Redesigning an antibody against the sporulation protein YqfC

The starting design was an antibody Fv, a pair of heavy-chain and light-chain variable domains, with no settled position on its target, the sporulation protein YqfC from Rummeliibacillus. Every structure and binding outcome described here was computed, not measured.

The target sequence was: MSKRLFQVMPLVEIENFQHMRIRGDLLLETIADNHMIFIHEDYRIKIEADSFHVKLLRDELLALDMENLKKIELTRIED

The starting design was: VH: QVQLVQSGAEVKKPGASVKVSCKAFGYLSSIYFIHWVRQAPGQGLEWVGWILLQTGATNYAQKFQGRVTMTRDTSISTAYMELSRLRSDDTAVYYCARLDTEVLSLDIWGQGTMVTVSS VL: DIQMTQSPSSVSASVGDRVTIACRASESIDYFLNWYQQRPGKAPQLLIYAASNLQSGVPSRFSGSGSGTDFTLTINSLQPEDFATYYCQQSDLLRSTFGGGTKLEIK

Modelled complex:
Amino acid sequence: MSKRLFQVMPLVEIENFQHMRIRGDLLLETIADNHMIFIHEDYRIKIEADSFHVKLLRDELLALDMENLKKIELTRIED
Amino acid sequence: QVQLVQSGAEVKKPGASVKVSCKAFGYLSSIYFIHWVRQAPGQGLEWVGWILLQTGATNYAQKFQGRVTMTRDTSISTAYMELSRLRSDDTAVYYCARLDTEVLSLDIWGQGTMVTVSS
Amino acid sequence: DIQMTQSPSSVSASVGDRVTIACRASESIDYFLNWYQQRPGKAPQLLIYAASNLQSGVPSRFSGSGSGTDFTLTINSLQPEDFATYYCQQSDLLRSTFGGGTKLEIK
């Protein structure tokens, strides 16, 4: 059961390949100039771009802007 | 309410290392990033870097790359900053601060740790 | 990296004066700009976040404005406790950059 009285609906949303929102459980693994890696809902997500600007980070919400998105790699985490 | 308490003043010789601690009290789940900021006597604030407490990931200012190491021990809610190969111009007060990730500001600061590097 | 330039580096003023401090970023930082007050011998304290929002407990005589590259901190009706050094800071998750500071001294 989630930490809340009701479960927040998970989502990964990319708008215009420039704006990304992630809602739900989030673990930030790596933050660097040209890539970010995080874990969300049993997926390890790597994003490569020329630059990132994080607009908001809370327990279960990440909003960021990306310049010249190059790659998004999703790898399911096996037990 | 969150509070950051730092280790006491240090006096070091050139070439030595120093390790400053920053212990967190209060609502610990609101502490995501710990930033380190230093201030030489009579000078302005200089960002050293941050550590992400969840994963231990770090990011250092270019000036300190190769000399600074930031670590944490989550079992005692403590972050550390170690600066090696000290020189006299590393003499400064070293602060830790919490980043409020909802508004991206350093809203809670430790009391500062004076590090003096002298022969 | 983004450079933050504050002006003036120091200012002398009297109680009751209006003081304005400027901060300029080398490239647009939207509204991601914070202001801090540091009294002598004390840690910095957050005054203003996101260019114009007062931190809880900060008197209304402080105000911030600007976006993009040019930002201003204004203190209306200066009080004795306002004699301190003020820093702007580019707020960003990846890196942080402080301005050089503005020392406010009593005339």
């Amino acid at each position: 059961m989630s930490k809340r009285l009701f479960q927040v609906m998970p989502l990964v949303e990319i708008e215009n390949f420039q704006h990304m929102r992630i809602r739900g459980d989030l673990l930030l693994e790596t933050i660097a100039d040209n890539h970010m890696i995080f874990i969300h809902e049993d997926y390890r997500i790597k994003i490569e771009a020329d630059s990132f600007h994080v607009k908001l980070l809370r327990d279960e919400l990440l909003a960021l802007d990306m310049e010249n998105l190059k790659k998004i790699e999703l790898t399911r985490i096996e037990d | 309410q969150v509070q950051l308490v730092q280790s006491g003043a240090e006096v070091k010789k050139p070439g030595a290392s120093v390790k400053v601690s920053c212990k967190a009290f209060g609502y610990l789940s609101s502490i995501y990033f710990i930033h380190w900021v230093r201030q030489a006597p009579g000078q302005g604030l200089e960002w050293v870097g941050w550590i992400l407490l969840q994963t231990g990931a770090t990011n250092y200012a270019q000036k300190f790359q190769g000399r600074v190491t930031m670590t944490r021990d989550t079992s005692i809610s403590t972050a550390y900053m170690e600066l090696s190969r000290l020189r006299s111009d590393d003499t400064a007060v070293y602060y830790c601060a919490r980043l409020d990730t909802e508004v991206l500001s350093l809203d809670i600061w430790g009391q500062g740790t004076m590090v003096t590097v002298s022969s | 990296d983004i450079q933050m330039t504050q002006s003036p580096s120091s200012v002398s003023a009297s109680v009751g004066d209006r003081v304005t401090i400027a901060c300029r970023a080398s490239e647009s930082i939207d509204y991601f700009l914070n202001w801090y007050q540091q009294r002598p011998g004390k840690a910095p304290q957050l005054l203003i976040y996101a260019a114009s929002n007062l931190q809880s407990g900060v008197p209304s005589r402080f105000s911030g404005s600007g976006s993009g590259t040019d930002f201003t901190l204004t203190i209306n009706s200066l009080q004795p406790e306002d004699f301190a050094t003020y820093y702007c800071q580019q707020s960003d998750l990846l890196r942080s950059t402080f301005g050089g500071g503005t020392k406010l001294e009593i005339k």

Residues were numbered sequentially along each chain, not by an antibody convention. Each mutant was built on the best design so far, the current lead, and its swaps were kept only if it came out ahead.

The first mutant carried light-chain p.Phe32Leu/p.Arg95Lys, in CDR-L1 and CDR-L3, where neither old residue had reliable contacts. It was predicted to bind less avidly than the starting design. It also lacked a dependable pose, so contacts could not explain the drop.

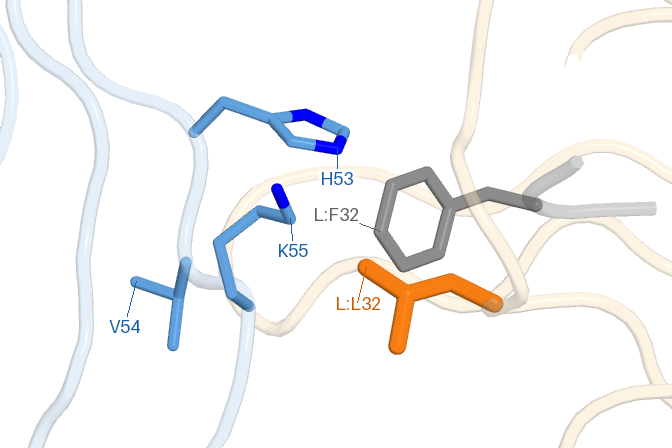
Light-chain p.Phe32Leu is shown with the old side chain in gray, the new one in orange, and target His53, Val54 and Lys55 in blue. In every panel, a dashed line is a polar contact in that particular model; the text follows the consensus of the predictions, so the two can differ.

Heavy-chain p.Tyr32Lys/p.Phe33Val replaced neighboring CDR-H1 aromatics, again with no known partners. With these swaps, predicted affinity fell. The antibody remained unplaced, leaving the cause unclear.

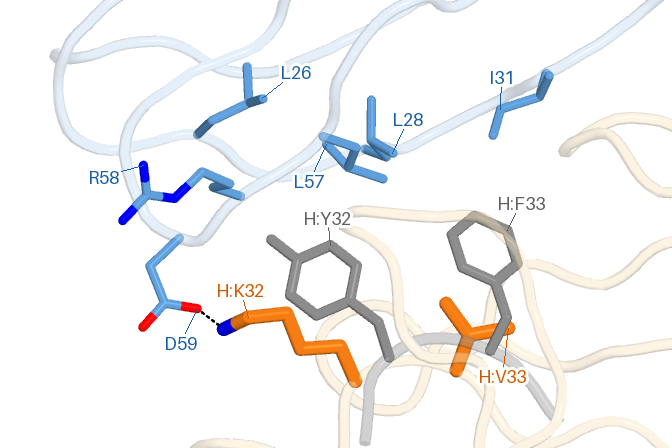
Heavy-chain p.Tyr32Lys/p.Phe33Val is shown with target Leu26, Leu28, Ile31, Leu57, Arg58 and Asp59.

Heavy-chain p.Gln54Tyr in CDR-H2 came with light-chain p.Asp30Glu in CDR-L1, both at positions without established contacts. The pair raised predicted affinity, and this mutant became the current lead. A pose emerged, with heavy-chain Tyr54 against target Leu27 and light-chain Glu30 in a salt bridge with target Lys55. A ring covering a leucine and an acid with longer reach could each have helped.

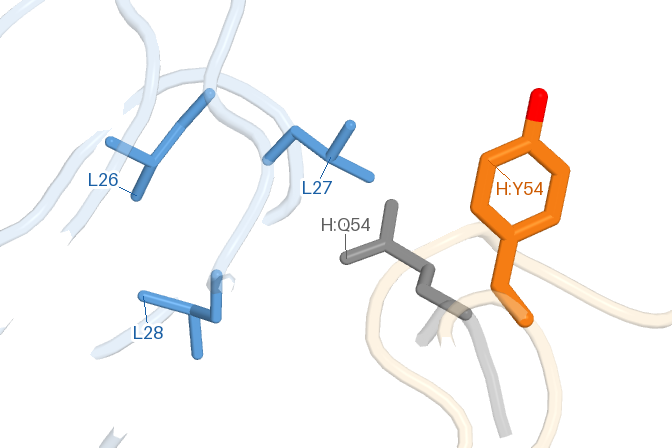
Heavy-chain p.Gln54Tyr is shown with target Leu26, Leu27 and Leu28.

Heavy-chain p.Ser30Arg changed a CDR-H1 serine that only grazed target Leu26 and Asp59. The mutant was expected to bind more avidly than the current lead, and replaced it. The arginine formed a salt bridge with target Asp25, and heavy-chain Glu102 gained one with target Arg58. The long, positive side chain probably reached a negative charge that serine could not.

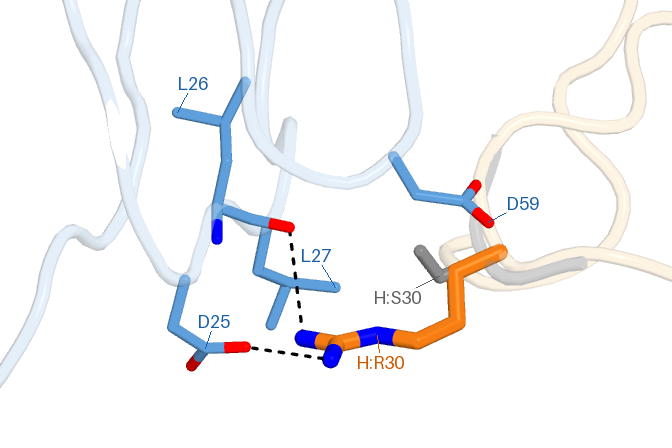
Heavy-chain p.Ser30Arg is shown with target Asp25, Leu26, Leu27 and Asp59.

Next came heavy-chain p.Thr55Ile/p.Thr101Val with light-chain p.Glu30Ile. Heavy-chain Thr55 had touched target Leu27 and hydrogen-bonded to the backbone of target Leu28, while Thr101 in CDR-H3 had both packed against target Leu57 and bonded to its backbone. Light-chain Glu30 by then only brushed target Lys55. So modified, the antibody lost predicted affinity. Heavy-chain Ile55 met target Leu27 and Glu29, and light-chain Ile30 met target His53, but heavy-chain Val101 scarcely reached target Leu57. The threonines' hydrogen bonds were gone, and the added packing may not have made up for them.

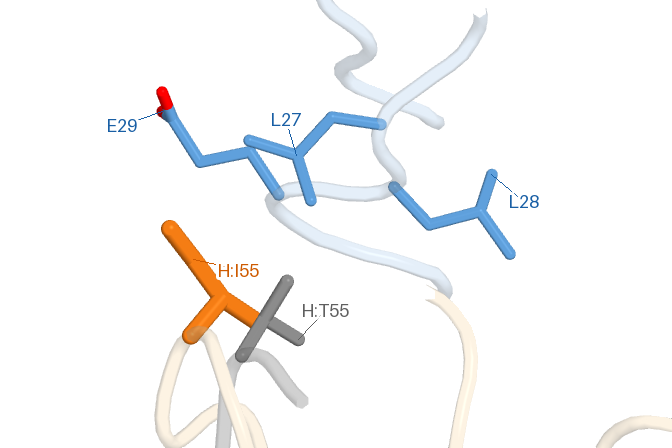
Heavy-chain p.Thr55Ile is shown with target Leu27, Leu28 and Glu29.

Light-chain p.Leu93Arg/p.Arg95Lys altered CDR-L3, where the leucine had rested on target Ile31, Val54 and Leu57 and the arginine had paired with target Asp33. These swaps left predicted affinity about unchanged and were not kept. Light-chain Lys95 preserved the salt bridge, while light-chain Arg93 packed against target His53 and hydrogen-bonded to it, perhaps offsetting the lost hydrophobic contacts.

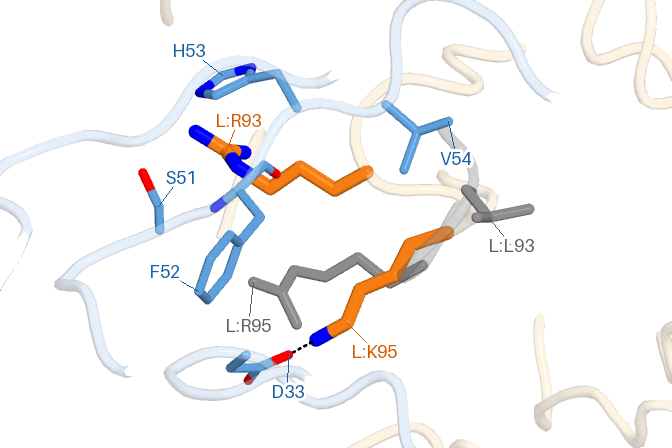
Light-chain p.Leu93Arg/p.Arg95Lys is shown with target Asp33 and Ser51 through Val54, the old binder laid onto the new pose.

Heavy-chain p.Phe33Trp/p.Thr101Trp enlarged a phenylalanine lying against target Leu28, Ile31 and Leu57, along with the threonine bonded to target Leu57. The mutant was predicted to bind about as well as the current lead, which stayed. The pose shifted, putting heavy-chain Trp33 on target Leu28 and heavy-chain Trp101 on target Leu26. The salt bridge to target Asp25 disappeared as contacts with target Glu29 formed, suggesting a roughly even trade.

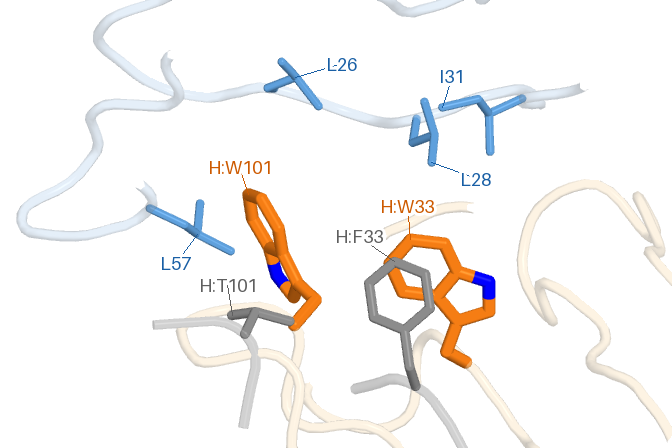
Heavy-chain p.Phe33Trp/p.Thr101Trp is shown with target Leu26, Leu28, Ile31 and Leu57.

Heavy-chain p.Thr55Tyr changed only the CDR-H2 threonine that touched target Leu27 and bonded to the backbone of target Leu28. With this swap, modelled affinity fell. Tyrosine still met target Leu27 but made no such bond, and heavy-chain Ile31 lost contact with target Arg58. As the earlier isoleucine had hinted, this spot seemed to prefer a small polar side chain.

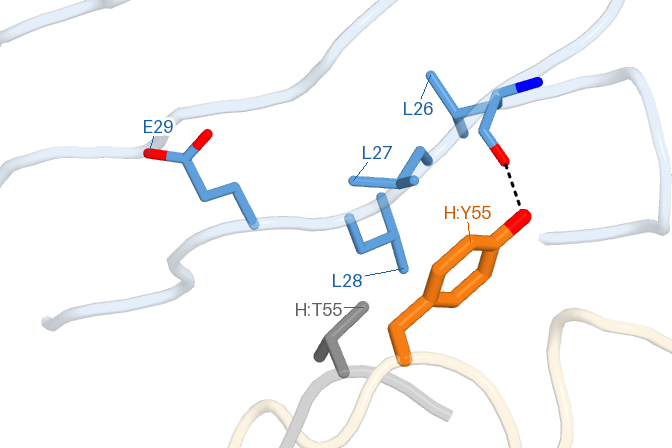
Heavy-chain p.Thr55Tyr is shown with target Leu26 through Glu29.

Heavy-chain p.Ala57Leu/p.Leu104Phe replaced a CDR-H2 alanine that skimmed target Glu29 and a CDR-H3 leucine that skimmed target Val54. The effect was higher predicted affinity, and both swaps were kept. Heavy-chain Leu57 lay across target Glu29, Thr30 and Ile31, and heavy-chain Phe104 covered target Val54 and Lys55. Larger side chains probably filled loose spaces, outweighing the loss of the hydrogen bond from heavy-chain Thr55, though their separate contributions were unknown.

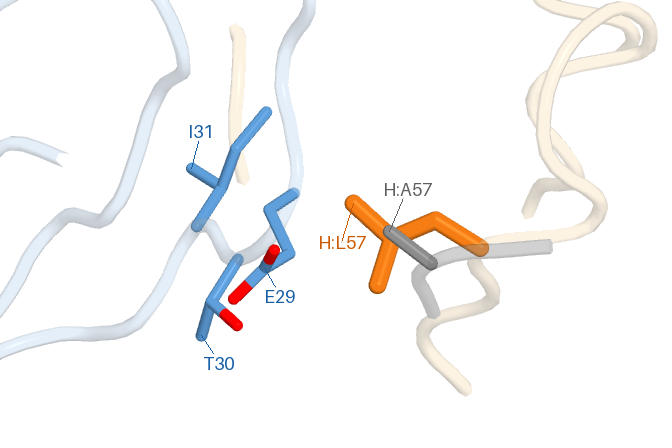
Heavy-chain p.Ala57Leu is shown with target Glu29, Thr30 and Ile31.

Heavy-chain p.Ile31Val/p.Leu106Phe was combined with light-chain p.Ser52Thr. The CDR-H1 isoleucine had touched target Leu57 and Arg58, while the other positions, in CDR-H3 and CDR-L2, had no lasting contact. This mutant was predicted to bind more avidly and became the current lead. Valine kept the same partners, and the other new residues stayed off the target. Elsewhere, heavy-chain Arg30 gained backbone-mediated hydrogen bonds with target Asp59, and light-chain Glu30 settled against target His53. The loops may have adjusted, but no single swap clearly accounted for the gain.

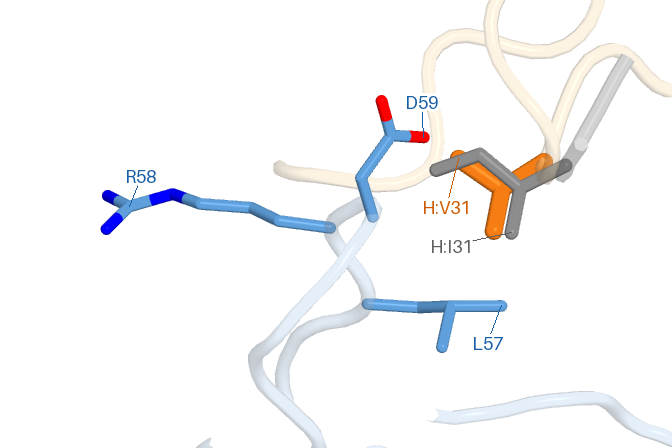
Heavy-chain p.Ile31Val is shown with target Leu57, Arg58 and Asp59.

Heavy-chain p.Arg30Met/p.Leu57Asn/p.Glu102Gln spanned all three heavy-chain loops. The arginine had engaged target Asp25 and Asp59, the leucine target Glu29 and Ile31, and the glutamate target Leu56 and Arg58. With these changes, predicted affinity fell steeply. Heavy-chain Met30 touched target Leu27, heavy-chain Asn57 met target Thr30 and bonded to the backbone of target Ile31, and heavy-chain Gln102 merely leaned on target Arg58. Losing the salt bridges to target Asp25 and Arg58 was a likely cause, though not isolated.

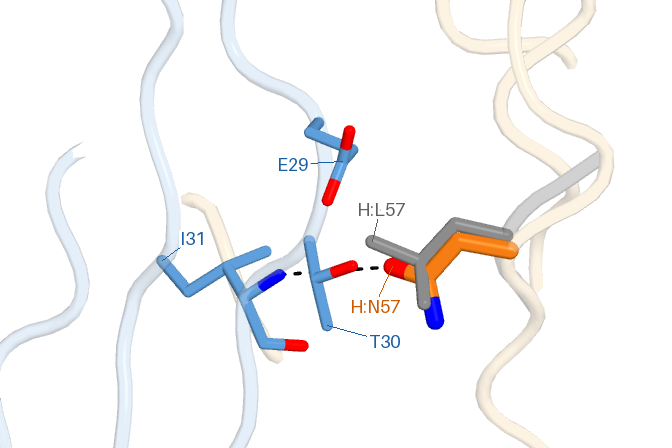
Heavy-chain p.Leu57Asn is shown with target Glu29, Thr30 and Ile31, the old binder laid onto the new pose.

Heavy-chain p.Phe104Gln was paired with light-chain p.Leu94Met. The phenylalanine had covered target Val54, Lys55 and Leu56, and the CDR-L3 leucine target Ile31, Ala32 and Asp33. The pair lowered predicted affinity sharply. Glutamine hardly reached the ring's former partners, whereas methionine held on to target Ile31 and Ala32. That suggested the missing aromatic surface mattered, without clearing the methionine.

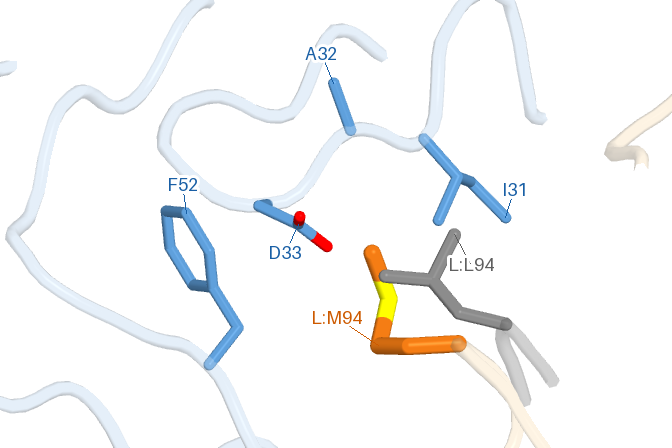
Light-chain p.Leu94Met is shown with target Ile31, Ala32, Asp33 and Phe52.

Heavy-chain p.Tyr32Phe removed the hydroxyl from a CDR-H1 residue with no consistent target contact. The mutant was expected to bind much as the current lead did, and was set aside. Phenylalanine also stayed off the target, so the hydroxyl probably contributed little.

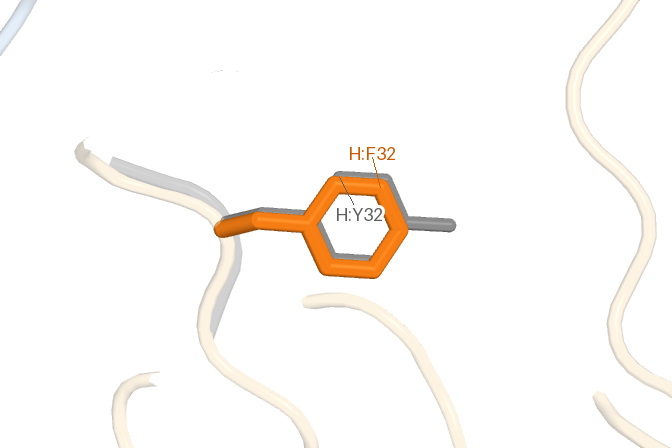
Heavy-chain p.Tyr32Phe is shown with no target residue near enough to draw.

Heavy-chain p.Arg30Gly/p.Glu102Ser came with light-chain p.Tyr31Phe. The arginine and glutamate had formed the salt bridges to target Asp25 and Arg58, while the CDR-L1 tyrosine had no regular partner. Altered this way, the antibody suffered a large drop in computed affinity. Heavy-chain Gly30 and light-chain Phe31 made no stable contact, heavy-chain Ser102 only grazed target Leu56 and Leu57, and CDR-H2 lost some packing. The charge pairs again looked important, although they were again removed together.

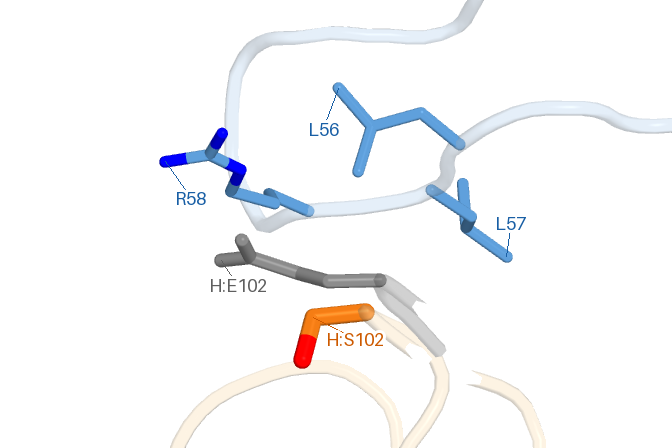
Heavy-chain p.Glu102Ser is shown with target Leu56, Leu57 and Arg58.

Light-chain p.Leu94Asn changed just the leucine lying on target Ile31, Ala32 and Asp33. This swap greatly lowered predicted affinity. Asparagine made only glancing contact with that stretch, and light-chain Glu30 came off target His53. Since leucine and asparagine are broadly alike in shape, the site probably needed a well-fitting nonpolar surface.

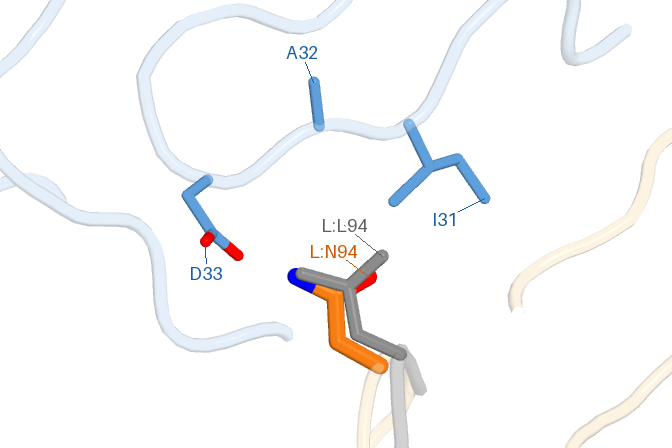
Light-chain p.Leu94Asn is shown with target Ile31, Ala32 and Asp33.

Heavy-chain p.Phe33Val and light-chain p.Leu93Arg replaced residues that both touched target Leu57, with the leucine also on target Ile31 and Val54. The mutant was predicted to bind far less avidly than the current lead and could no longer be placed reliably. The arginine had been tolerated earlier, while the valine had appeared in another weakened mutant. Suspicion therefore fell on losing the ring, or on losing both hydrophobic side chains at once.

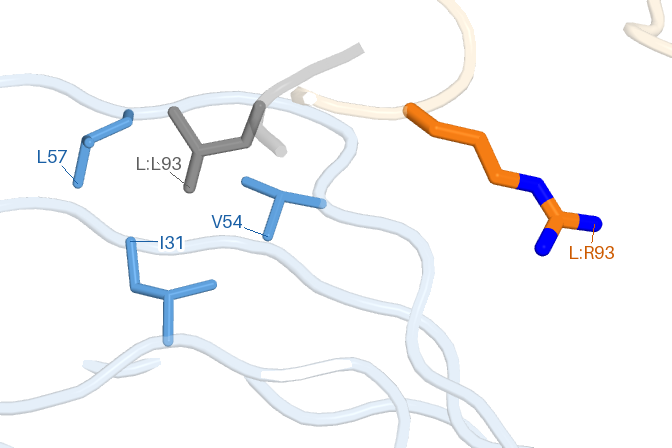
Light-chain p.Leu93Arg is shown with target Ile31, Val54 and Leu57, the mutant laid onto the earlier design's pose.

Heavy-chain p.Thr101Ile was joined by light-chain p.Phe32Asp. The threonine had hydrogen-bonded to the backbone of target Leu57 through both its side chain and its own backbone, and the phenylalanine had rested on target His53. With these swaps, predicted affinity fell a long way. Isoleucine kept the packing without the bonds, aspartate hydrogen-bonded to target His53, and CDR-H3 lost some packing on target Lys55 and Leu56. A loosened grip on the target strand was plausible, though the new charge may also have hurt.

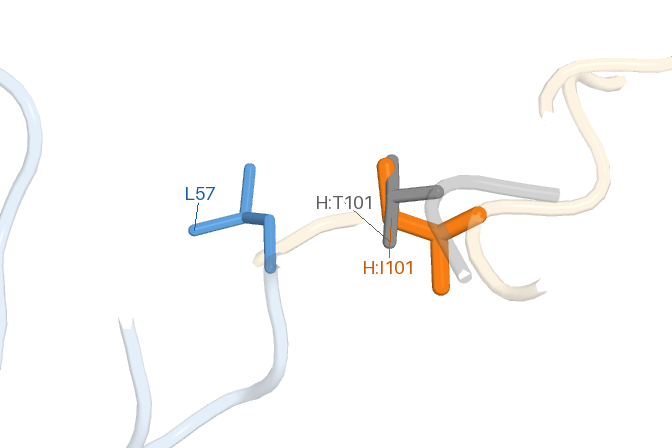
Heavy-chain p.Thr101Ile is shown with target Leu57.

Light-chain p.Glu30Leu/p.Phe32Arg changed residues that both touched target His53, the glutamate also pairing with target Lys55. The swaps kept predicted affinity about level and were not adopted. Leucine had no lasting contact, while arginine packed against target His53 and hydrogen-bonded to it. Either the salt bridge mattered little or the arginine compensated.

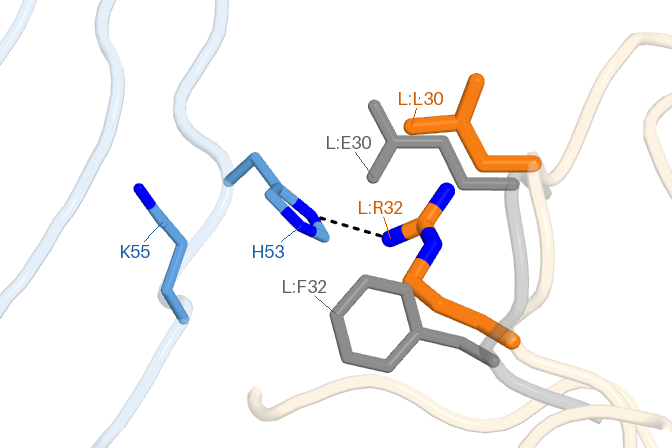
Light-chain p.Glu30Leu/p.Phe32Arg is shown with target His53 and Lys55.

The best design overall carried heavy-chain p.Ser30Arg/p.Ile31Val/p.Gln54Tyr/p.Ala57Leu/p.Leu104Phe/p.Leu106Phe and light-chain p.Asp30Glu/p.Ser52Thr. It was predicted to bind far better than the start, with moderate confidence in the modelled interface.

Its sequence was: VH: QVQLVQSGAEVKKPGASVKVSCKAFGYLSRVYFIHWVRQAPGQGLEWVGWILLYTGLTNYAQKFQGRVTMTRDTSISTAYMELSRLRSDDTAVYYCARLDTEVFSFDIWGQGTMVTVSS VL: DIQMTQSPSSVSASVGDRVTIACRASESIEYFLNWYQQRPGKAPQLLIYAATNLQSGVPSRFSGSGSGTDFTLTINSLQPEDFATYYCQQSDLLRSTFGGGTKLEIK

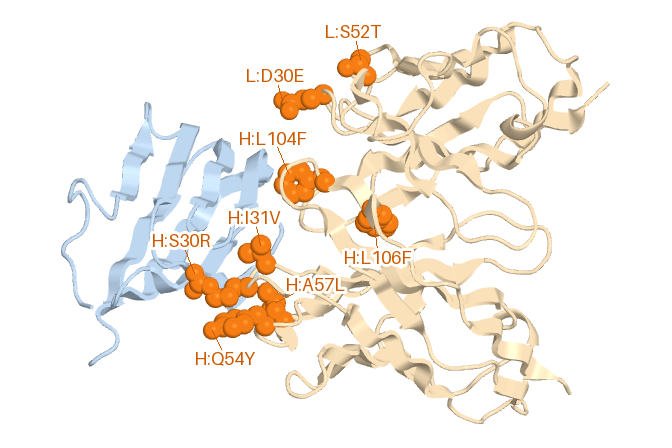
The whole final complex is shown with the target in pale blue, the binder in pale orange, and side chains that differ from the start as orange spheres.

The predictions favored hydrophobic cover along the target strands spanning Leu26 to Ile31 and His53 to Arg58, and over the adjoining loop. It came from aromatic rings at heavy-chain positions 33, 50, 54 and 104, valine at heavy-chain 31, and leucines at heavy-chain 57 and light-chain 93 and 94. They also favored matched charges, especially heavy-chain Arg30 facing target Asp25 together with heavy-chain Glu102 facing target Arg58. Either arginine or lysine at light-chain 95 could pair with target Asp33. Threonine suited heavy-chain 55 and 101, the latter bonding to the backbone of target Leu57, although a mutant with tryptophan there broke even in a shifted pose.

The changes to avoid, by these predictions, were neutralizing those heavy-chain charges, shrinking heavy-chain Phe33, enlarging heavy-chain Thr55, putting valine or isoleucine at heavy-chain 101, and placing polar amides at heavy-chain 104 or light-chain 94. Of these warnings, only those for heavy-chain 55 and light-chain 94 rested on single swaps, and the rest were inferred from combinations.